# Antibody Fv variants against S-protein homolog 7

Target, S-protein homolog 7 from Arabidopsis thaliana: SKLFPKNQLYFRNSFNRNYDILTVHCKSDKDDLGIHTVARSYVYFFKFGDSIFGDTEIVCTLNHGVSATKYKVTFTAYKESRFVIRFGAIKIWEARDDGIYLTDEDHDAVKMYGW

Starting Fv, numbered sequentially along each chain: VH: EVQLVQSGAEVKKPGESLKISCKGSGYSFTNYPLGWVRQMPGKGLEWMGIIDPDESSTRYSPSFQGQVTISADKSITTAYLQWSSLKASDTAMYYCARYLGAFFLYMDHWGQGTLVTVSS VL: DIVMTQTPLSSPVTLGQPASISCRSSQSLLSKRGINELYWLQQRPGQPPRLLIYEASNRFSGVPDRFSGSGAGTDFTLKISRVEAEDVGVYYCMQSYSKFATFGGGTKVEIK

Predicted structure:
Amino acid sequence: SKLFPKNQLYFRNSFNRNYDILTVHCKSDKDDLGIHTVARSYVYFFKFGDSIFGDTEIVCTLNHGVSATKYKVTFTAYKESRFVIRFGAIKIWEARDDGIYLTDEDHDAVKMYGW
Amino acid sequence: EVQLVQSGAEVKKPGESLKISCKGSGYSFTNYPLGWVRQMPGKGLEWMGIIDPDESSTRYSPSFQGQVTISADKSITTAYLQWSSLKASDTAMYYCARYLGAFFLYMDHWGQGTLVTVSS
Amino acid sequence: DIVMTQTPLSSPVTLGQPASISCRSSQSLLSKRGINELYWLQQRPGQPPRLLIYEASNRFSGVPDRFSGSGAGTDFTLKISRVEAEDVGVYYCMQSYSKFATFGGGTKVEIK
């Protein structure tokens, strides 16, 4: 079994510049997880349990940039499968200079969104 | 600011028990795994094991399985390393270190170390 | 367990000159994600270790750009382009590919 059995979502600041702070704001149906800032090379993450009804959805807004140049993207960061029961899913969202990438424990990162 | 503050140096005799501590502050203690690392005098680093403080689940290096106990009390954000019966060969510096999550398997913050001296 | 072998054991270096440290693992550290689970740590005299390089080649936040990591699979290198007095200490590679982390034996960098 896994050392950490709960689902986990990670948001890593993979920008090239130390001044480029990533801001992450995630919400589910029931919870507002608040605004979190992430310095370069660090992560923000949280753990959550599976819903027995298959309806968990977490929507996140990622921001970065300084002064007059600001970027903002809102997307579904996690949606529970109605047809597959999983133990402890891990999803990693990486903020890179050229976009937002998704990976998990088994796959290379794929660019999902631009800024 | 993330900090890991370890208990003070210990001088012990063979056969005595010992429990040393590592108190975390400035972060969500239960979200981050914590590891223990041994460094014998003049020697390199040895990974001892890891704990998930949320679930108190542990994994030990095969070299340390059954030799020490790793535990945590999340209500006071403190992890422990414990011996039931010390040996002279347990003389070493012991570090705790925080992992950057379960998936990012590297240690981003280290405690200052606890020197344990075991001699007759 | 994955055995991590570092060379050299000691690296006396003239101030301002480069240093190069090798780490070899007994098996590939390349994960299914395409990430080499190899890390470099620095331990200055009398101090706890600190992270320099993560995932083989990425400098951790606050690490000077004279430090660089390279390599893949089983062969990895840490380079210091111009050694400074503050770089004296012992450098360790560490793998986190397996469920039991292991360290290399360390390489002592000192000014001659």

Every structure and outcome here is a prediction model's view of the interface, not a lab result.

## Variant 1: VH G101Y

Swapped into the starting design, which is the first parent, VH G101Y impairs predicted binding. This CDR-H3 glycine only grazes target Y10 and F45, and with tyrosine the Fv cannot be placed reliably. The loop may lack room for a ring or may need glycine's flexibility. The change is dropped.

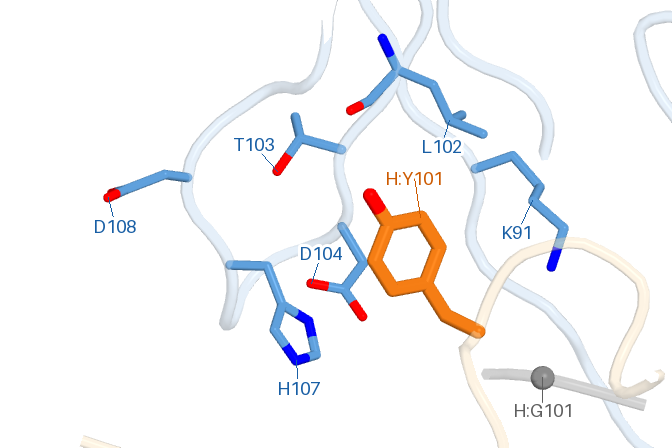
VH G101Y, with the parent overlaid on the new pose, showing the old residue in gray, the new one in orange and target K91, L102, T103, D104, H107 and D108 in blue. Here and below, any dashes link polar atoms that lie close in one sampled model; some don't hold up in repeat predictions, and the text doesn't count them.

## Variant 2: VH A102G

The predicted binding verdict for VH A102G is an improvement. In CDR-H3, alanine rests against target F4 and hydrogen-bonds through its backbone to target Y10. Glycine gives up that packing, keeps the bond and adds a backbone-to-backbone hydrogen bond with target L3, which VH P33 now also contacts. Removing the methyl group may let the loop settle more comfortably. This variant becomes the parent.

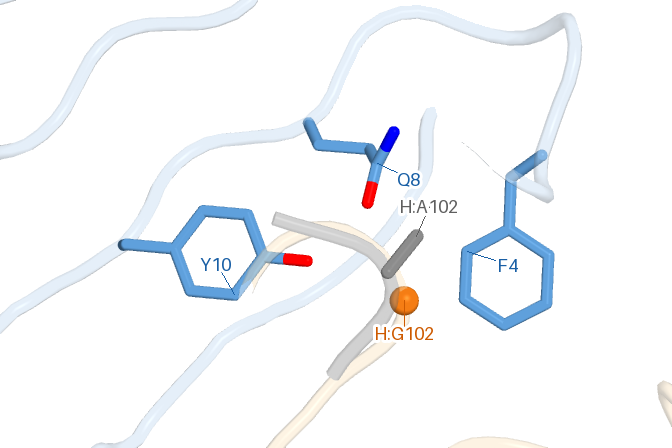
VH A102G with target F4, Q8 and Y10.

## Variant 3: VH P33W with VL S31A, A56G and Y97L

When VH P33W and VL S31A, A56G and Y97L enter the parent together, predicted binding improves. VH P33 in CDR-H1 lies against target L3 and F4, whereas tryptophan makes no lasting contact. Neither do the three new VL residues, one in each CDR, and of those they replace only VL Y97 brushes the target, at S1.

VH I50 and D52 also lose target L3 and F4 respectively, and VL R33 comes near the like charge of target R12. The contacts do not explain the gain, and no single change can be credited. All four are carried forward.

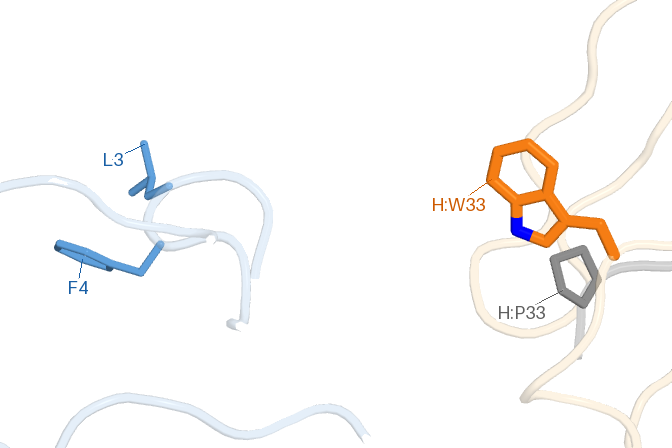
VH P33W with target L3 and F4.

## Variant 4: VH G101P and F104E with VL R33S and G34R

Swapped into the parent, VH G101P and F104E with VL R33S and G34R severely impair predicted binding. In the parent, VH F104 nestles among target Y10, R12, V43 and I92, while VH G101 skims the surface. In CDR-L1, VL R33 lies along target D104 to H107, and the VL G34 backbone bonds to target D108.

The variant has no dependable pose. Putting a charge in place of a well-packed ring is a plausible cause, as is losing two flexible glycines, but the effects cannot be separated. None of the changes is kept.

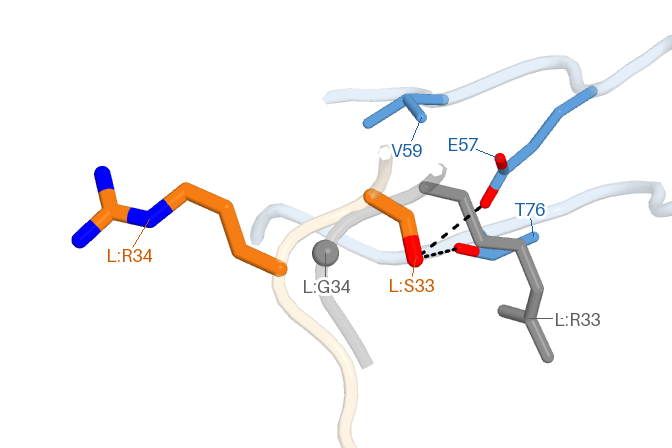
VL R33S and G34R, with the parent overlaid on the new pose, beside target E57, V59 and T76.

## Variant 5: VH D52Y

For VH D52Y, the verdict is much worse predicted binding. The CDR-H2 aspartate makes only marginal contact with target K47, yet tyrosine leaves the docking uncertain. The ring may crowd the loop, or a negative charge near that lysine may matter. The parent stands.

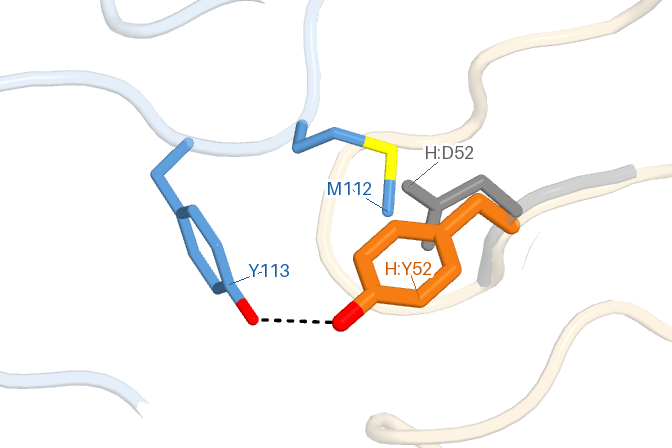
VH D52Y, with the parent overlaid on the new pose, beside target M112 and Y113.

## Variant 6: VH F103L

When VH F103L is introduced, predicted binding declines. This CDR-H3 phenylalanine sits against target Y10, I90, I92 and E105, with a backbone hydrogen bond to Y10. Leucine loses that bond and the I92 contact, and VH F104 loses target I92 too. A new salt bridge from VL R33 to target E94 apparently does not compensate. Leucine is hydrophobic, but its shorter, branched shape probably covers the patch less well. Phenylalanine stays.

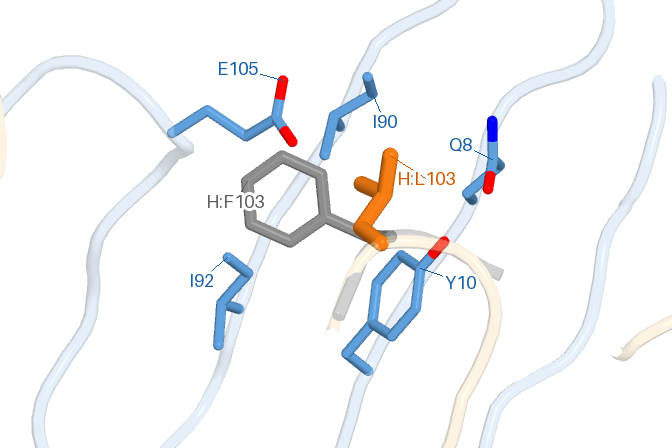
VH F103L with target Q8, Y10, I90, I92 and E105.

## Variant 7: VH G102A

Swapped into the parent, the reversion VH G102A impairs modelled binding. Glycine here lightly touches target Y10 and F45, while alanine holds no stable contact. Although hydrogen bonds appear elsewhere, the VH F103 bond to target Y10 and the VH D54 salt bridge to target K47 disappear. As in variant 2, even a methyl group seems to hinder the fit of CDR-H3. Glycine is retained.

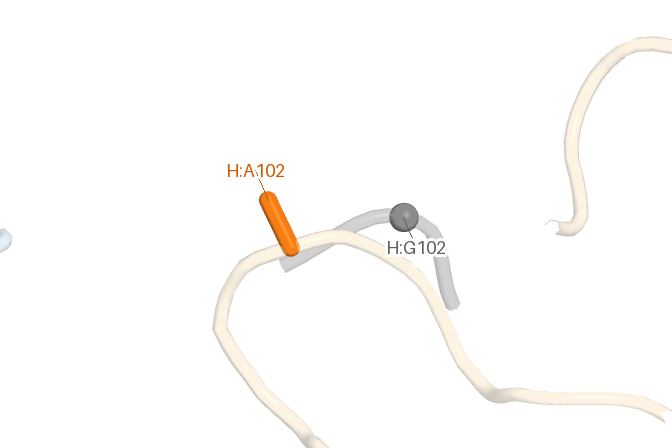
VH G102A, with the parent overlaid on the new pose and no target residue near enough to draw.

## Variant 8: VL F60Y

The verdict on VL F60Y is a large loss of predicted binding. This CDR-L2 phenylalanine leans on target S41 and Y42, and its backbone bonds to target R40. With tyrosine, no trustworthy pose emerges. The only addition is a hydroxyl, which suggests that the ring tip tolerates extra bulk or polarity poorly. The change is dropped.

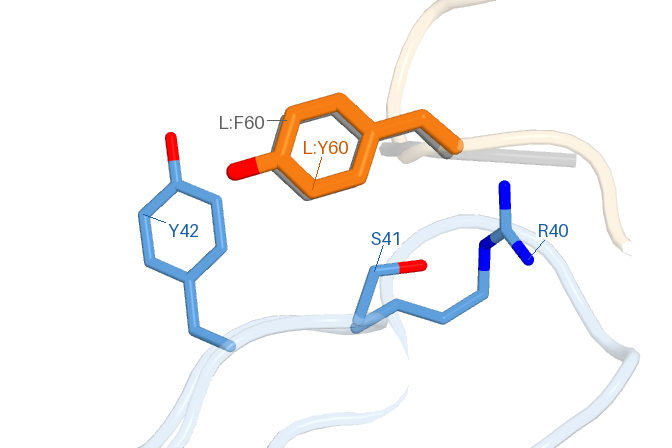
VL F60Y with target R40, S41 and Y42.

## Variant 9: VL R33N

When VL R33N is introduced, predicted binding holds about steady. Arginine follows the target loop from D104 to H107 but sits near the positive target R12. Asparagine removes that pairing, still touches target E105 to H107 and hydrogen-bonds to the backbone of target D104. Meanwhile VL R59 and S61 lose contacts with target R40 to Y42, so gains and losses may cancel. The parent keeps arginine.

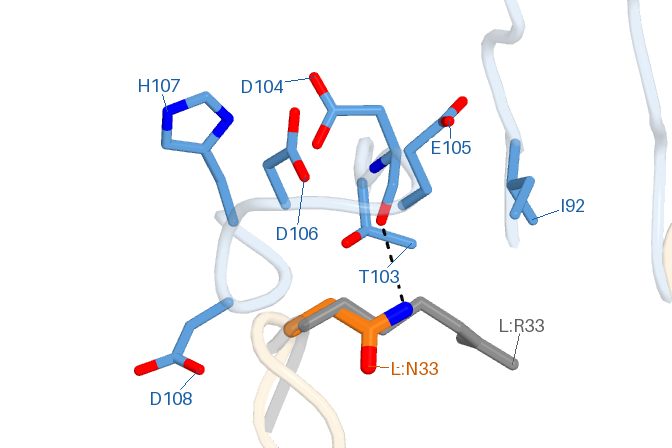
VL R33N with target I92 and T103 through D108.

## Variant 10: VH R98W

Swapped into the parent, VH R98W weakens predicted binding. The arginine at the base of CDR-H3 just reaches target Y42, and tryptophan finds no consistent partner. Packing is lost between VH N31 and target F45, VH L100 and target V43, and VH F103 and target I92. The arginine may therefore act indirectly by supporting the loops, and it stays.

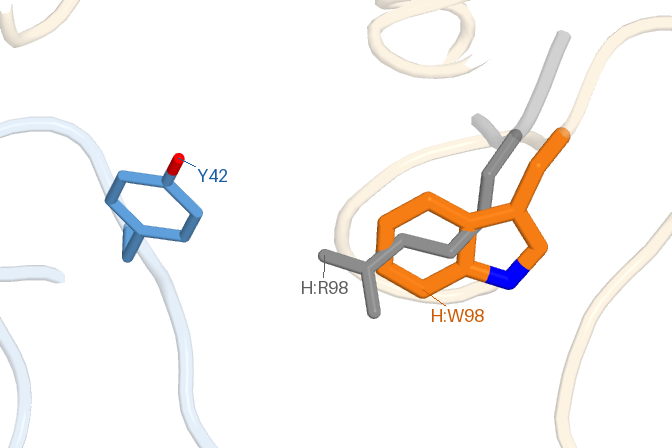
VH R98W with target Y42.

## Variant 11: VH F103D

For VH F103D, the computed binding verdict is far worse. The parent's ring covers target Y10, I90, I92 and E105, whereas the aspartate variant cannot be docked with confidence. A short, charged side chain is likely a poor match for two isoleucines and may be repelled by the glutamate. The parent stands.

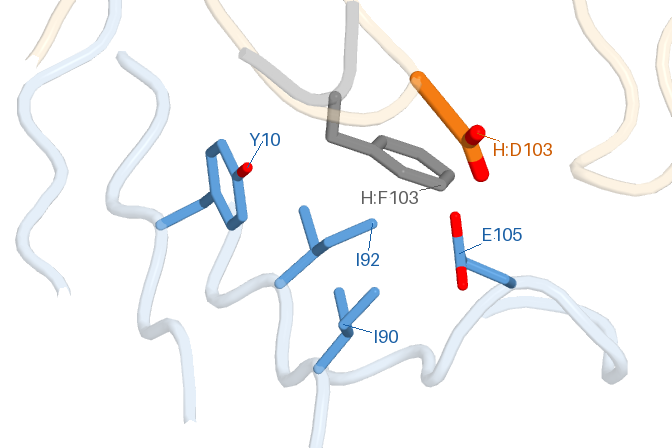
VH F103D with target Y10, I90, I92 and E105.

## Variant 12: VL I35T

When VL I35T is introduced, predicted binding improves slightly. Neither residue at this CDR-L1 position keeps in touch with the target, so the contacts offer no explanation. This variant becomes the parent.

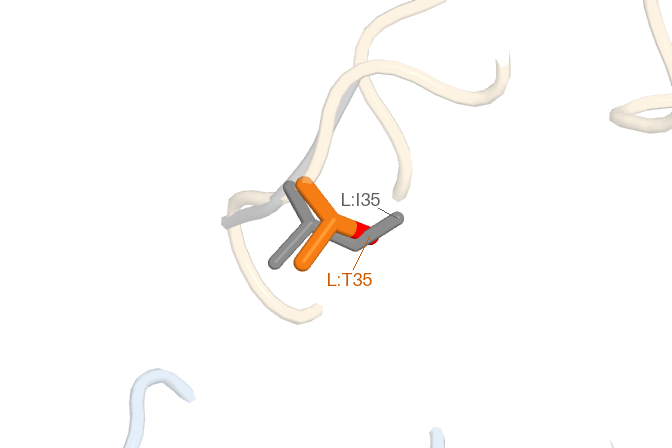
VL I35T, with no target residue near enough to draw.

## Variant 13: VH G102P and F103Y with VL K32R and F60Q

Swapped in together, VH G102P and F103Y with VL K32R and F60Q greatly impair predicted binding. VL K32 touches only target D106, while arginine packs and hydrogen-bonds along target D104 to A109. The other sites lose ground. VH P102 only grazes target Y10, VH Y103 keeps just target I90 and I92, and VL Q60 retains only a faint touch on target Y42.

Extra contacts on the target's acidic loop seem unable to offset losses on its strands, though no one change can be blamed. All four are dropped.

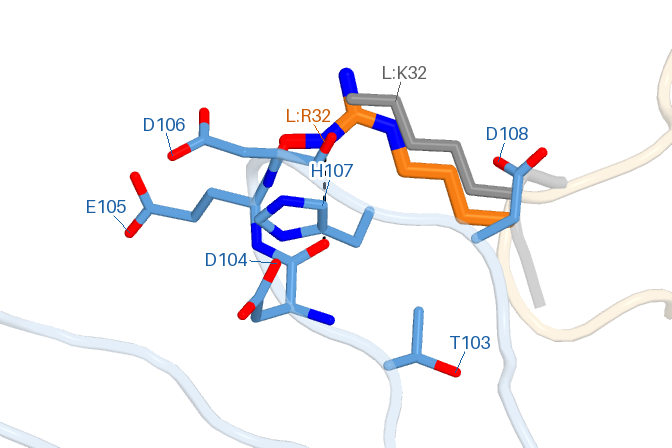
VL K32R, with the parent overlaid on the new pose, beside target T103 through D108.

## Variant 14: VH F103Y

The verdict on VH F103Y alone is worse predicted binding. Tyrosine keeps all of phenylalanine's contacts and adds a hydrogen bond to target E105. However, VH F104 and Y106 both lose target R12, and VL R33 loses target D106. Accommodating the hydroxyl may shift these neighbours at a cost greater than the new bond repays. Phenylalanine stays.

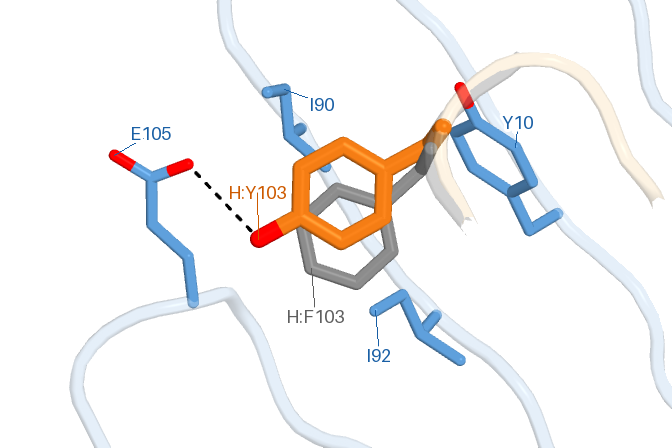
VH F103Y with target Y10, I90, I92 and E105.

## Variant 15: VH F103M

When VH F103M is introduced, modelled binding holds roughly steady. Like phenylalanine, methionine reaches target Y10, I90, I92 and E105 and preserves the backbone bond to Y10, while some contacts elsewhere are exchanged. Its long, flexible, nonpolar chain probably follows a surface that leucine cannot span. The parent is unchanged.

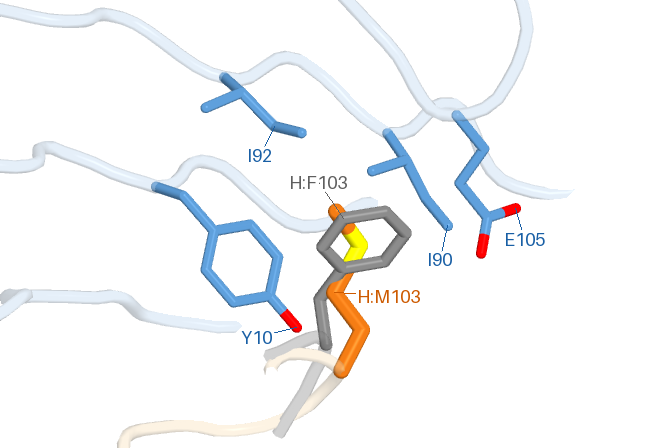
VH F103M with target Y10, I90, I92 and E105.

## Variant 16: VL F60Y

Swapped into the parent that now carries VL T35, VL F60Y again sharply impairs predicted binding. This time there is a pose, and tyrosine keeps phenylalanine's contacts with target R40, S41 and Y42. Elsewhere, VH L100 loses target Y42, VH F103 loses target I90 and VH D54 loses target K47, while VH N31 and E55 gain polar contacts. The hydroxyl may shift how the whole Fv sits, since the local contacts do not explain the drop. The change is discarded.

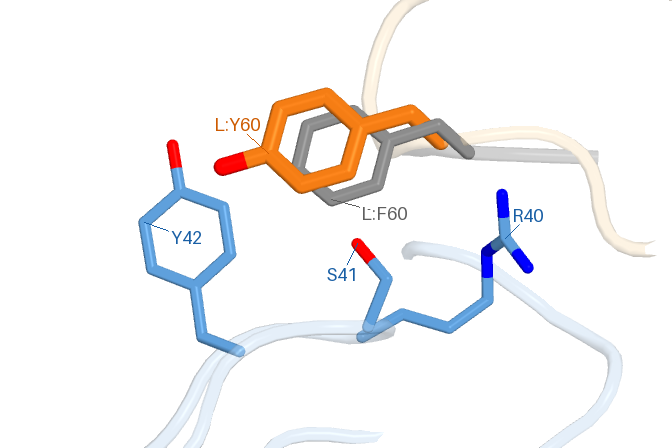
VL F60Y with target R40, S41 and Y42.

## Variant 17: VH H109I

The predicted binding verdict for VH H109I is about even. Histidine, late in CDR-H3, rests on target Y42, which isoleucine scarcely reaches. VH E55 gains a salt bridge to target K47, while some packing on target V43 and E105 is lost. The histidine contact appears dispensable, but the change is not adopted.

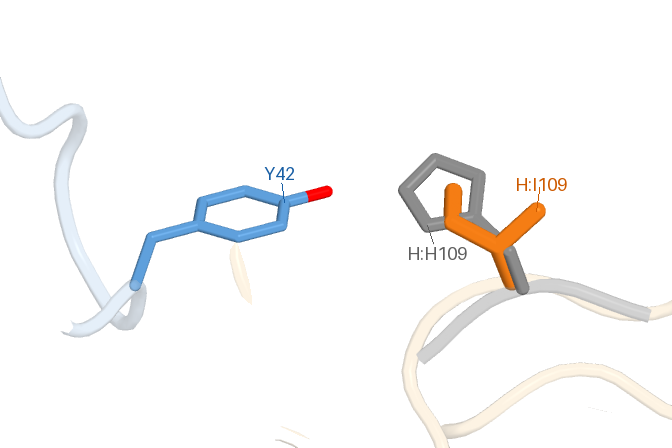
VH H109I with target Y42.

## Variant 18: VH N31S

When VH N31S is introduced, predicted binding stays about level. Both small polar residues lie against target F45 from CDR-H1, which suggests that the contact does not need the amide. The parent keeps asparagine.

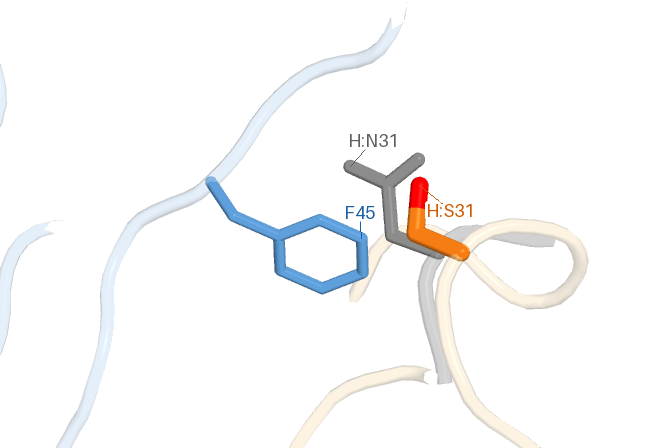
VH N31S with target F45.

## Variant 19: VH S28D

Swapped into the parent, VH S28D gives predicted binding a slight boost. Neither serine nor aspartate at this CDR-H1 position has a persistent target contact, so the cause is unclear. The change is kept.

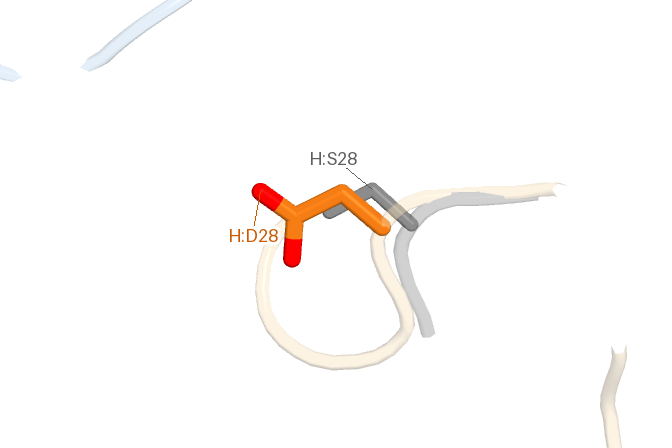
VH S28D, with no target residue near enough to draw.

## Final design

Variant 19 is the best overall, carrying VH S28D, P33W and A102G with VL S31A, I35T, A56G and Y97L. Its predicted binding is far better than that of the starting design, and its interface is modelled with moderate confidence.

Final sequence: VH: EVQLVQSGAEVKKPGESLKISCKGSGYDFTNYWLGWVRQMPGKGLEWMGIIDPDESSTRYSPSFQGQVTISADKSITTAYLQWSSLKASDTAMYYCARYLGGFFLYMDHWGQGTLVTVSS VL: DIVMTQTPLSSPVTLGQPASISCRSSQSLLAKRGTNELYWLQQRPGQPPRLLIYEGSNRFSGVPDRFSGSGAGTDFTLKISRVEAEDVGVYYCMQSLSKFATFGGGTKVEIK

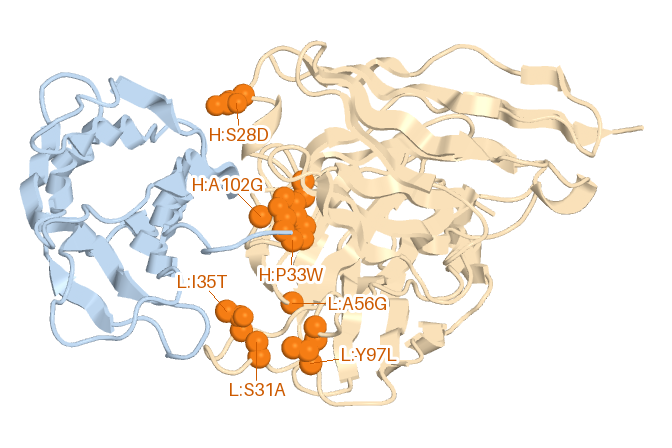
The final complex, with the target in pale blue, the Fv in pale orange and side chains that differ from the start as orange spheres.

## What this target wants

The predictions favor a hydrophobic CDR-H3 on the target's strands. VH L100 covers target Y42 and V43, and VH F103 and F104 together cover target Y10, I90 and I92. VH position 103 suits phenylalanine or methionine, while leucine and tyrosine do worse and aspartate far worse. Glycine is preferred over tyrosine at VH 101 and over alanine at VH 102.

On the VL side, they favor phenylalanine at position 60, against target S41 and Y42, where tyrosine is heavily penalized in both parents tried. VL E55 and VH Y106 supply polar partners for target R12. VL K32 and R33 line the target's acidic loop, although asparagine serves about as well at VL 33. Serine at VH 31 and isoleucine at VH 109 are likewise tolerated.

The predictions argue against large aromatics at VH 52, 98 and 101, even though the original residues hardly meet the target. They also disfavor gaining hydrogen bonds at the expense of packing on the strands. Positions without direct contact can offer small predicted gains, as VH D28 and VL T35 do.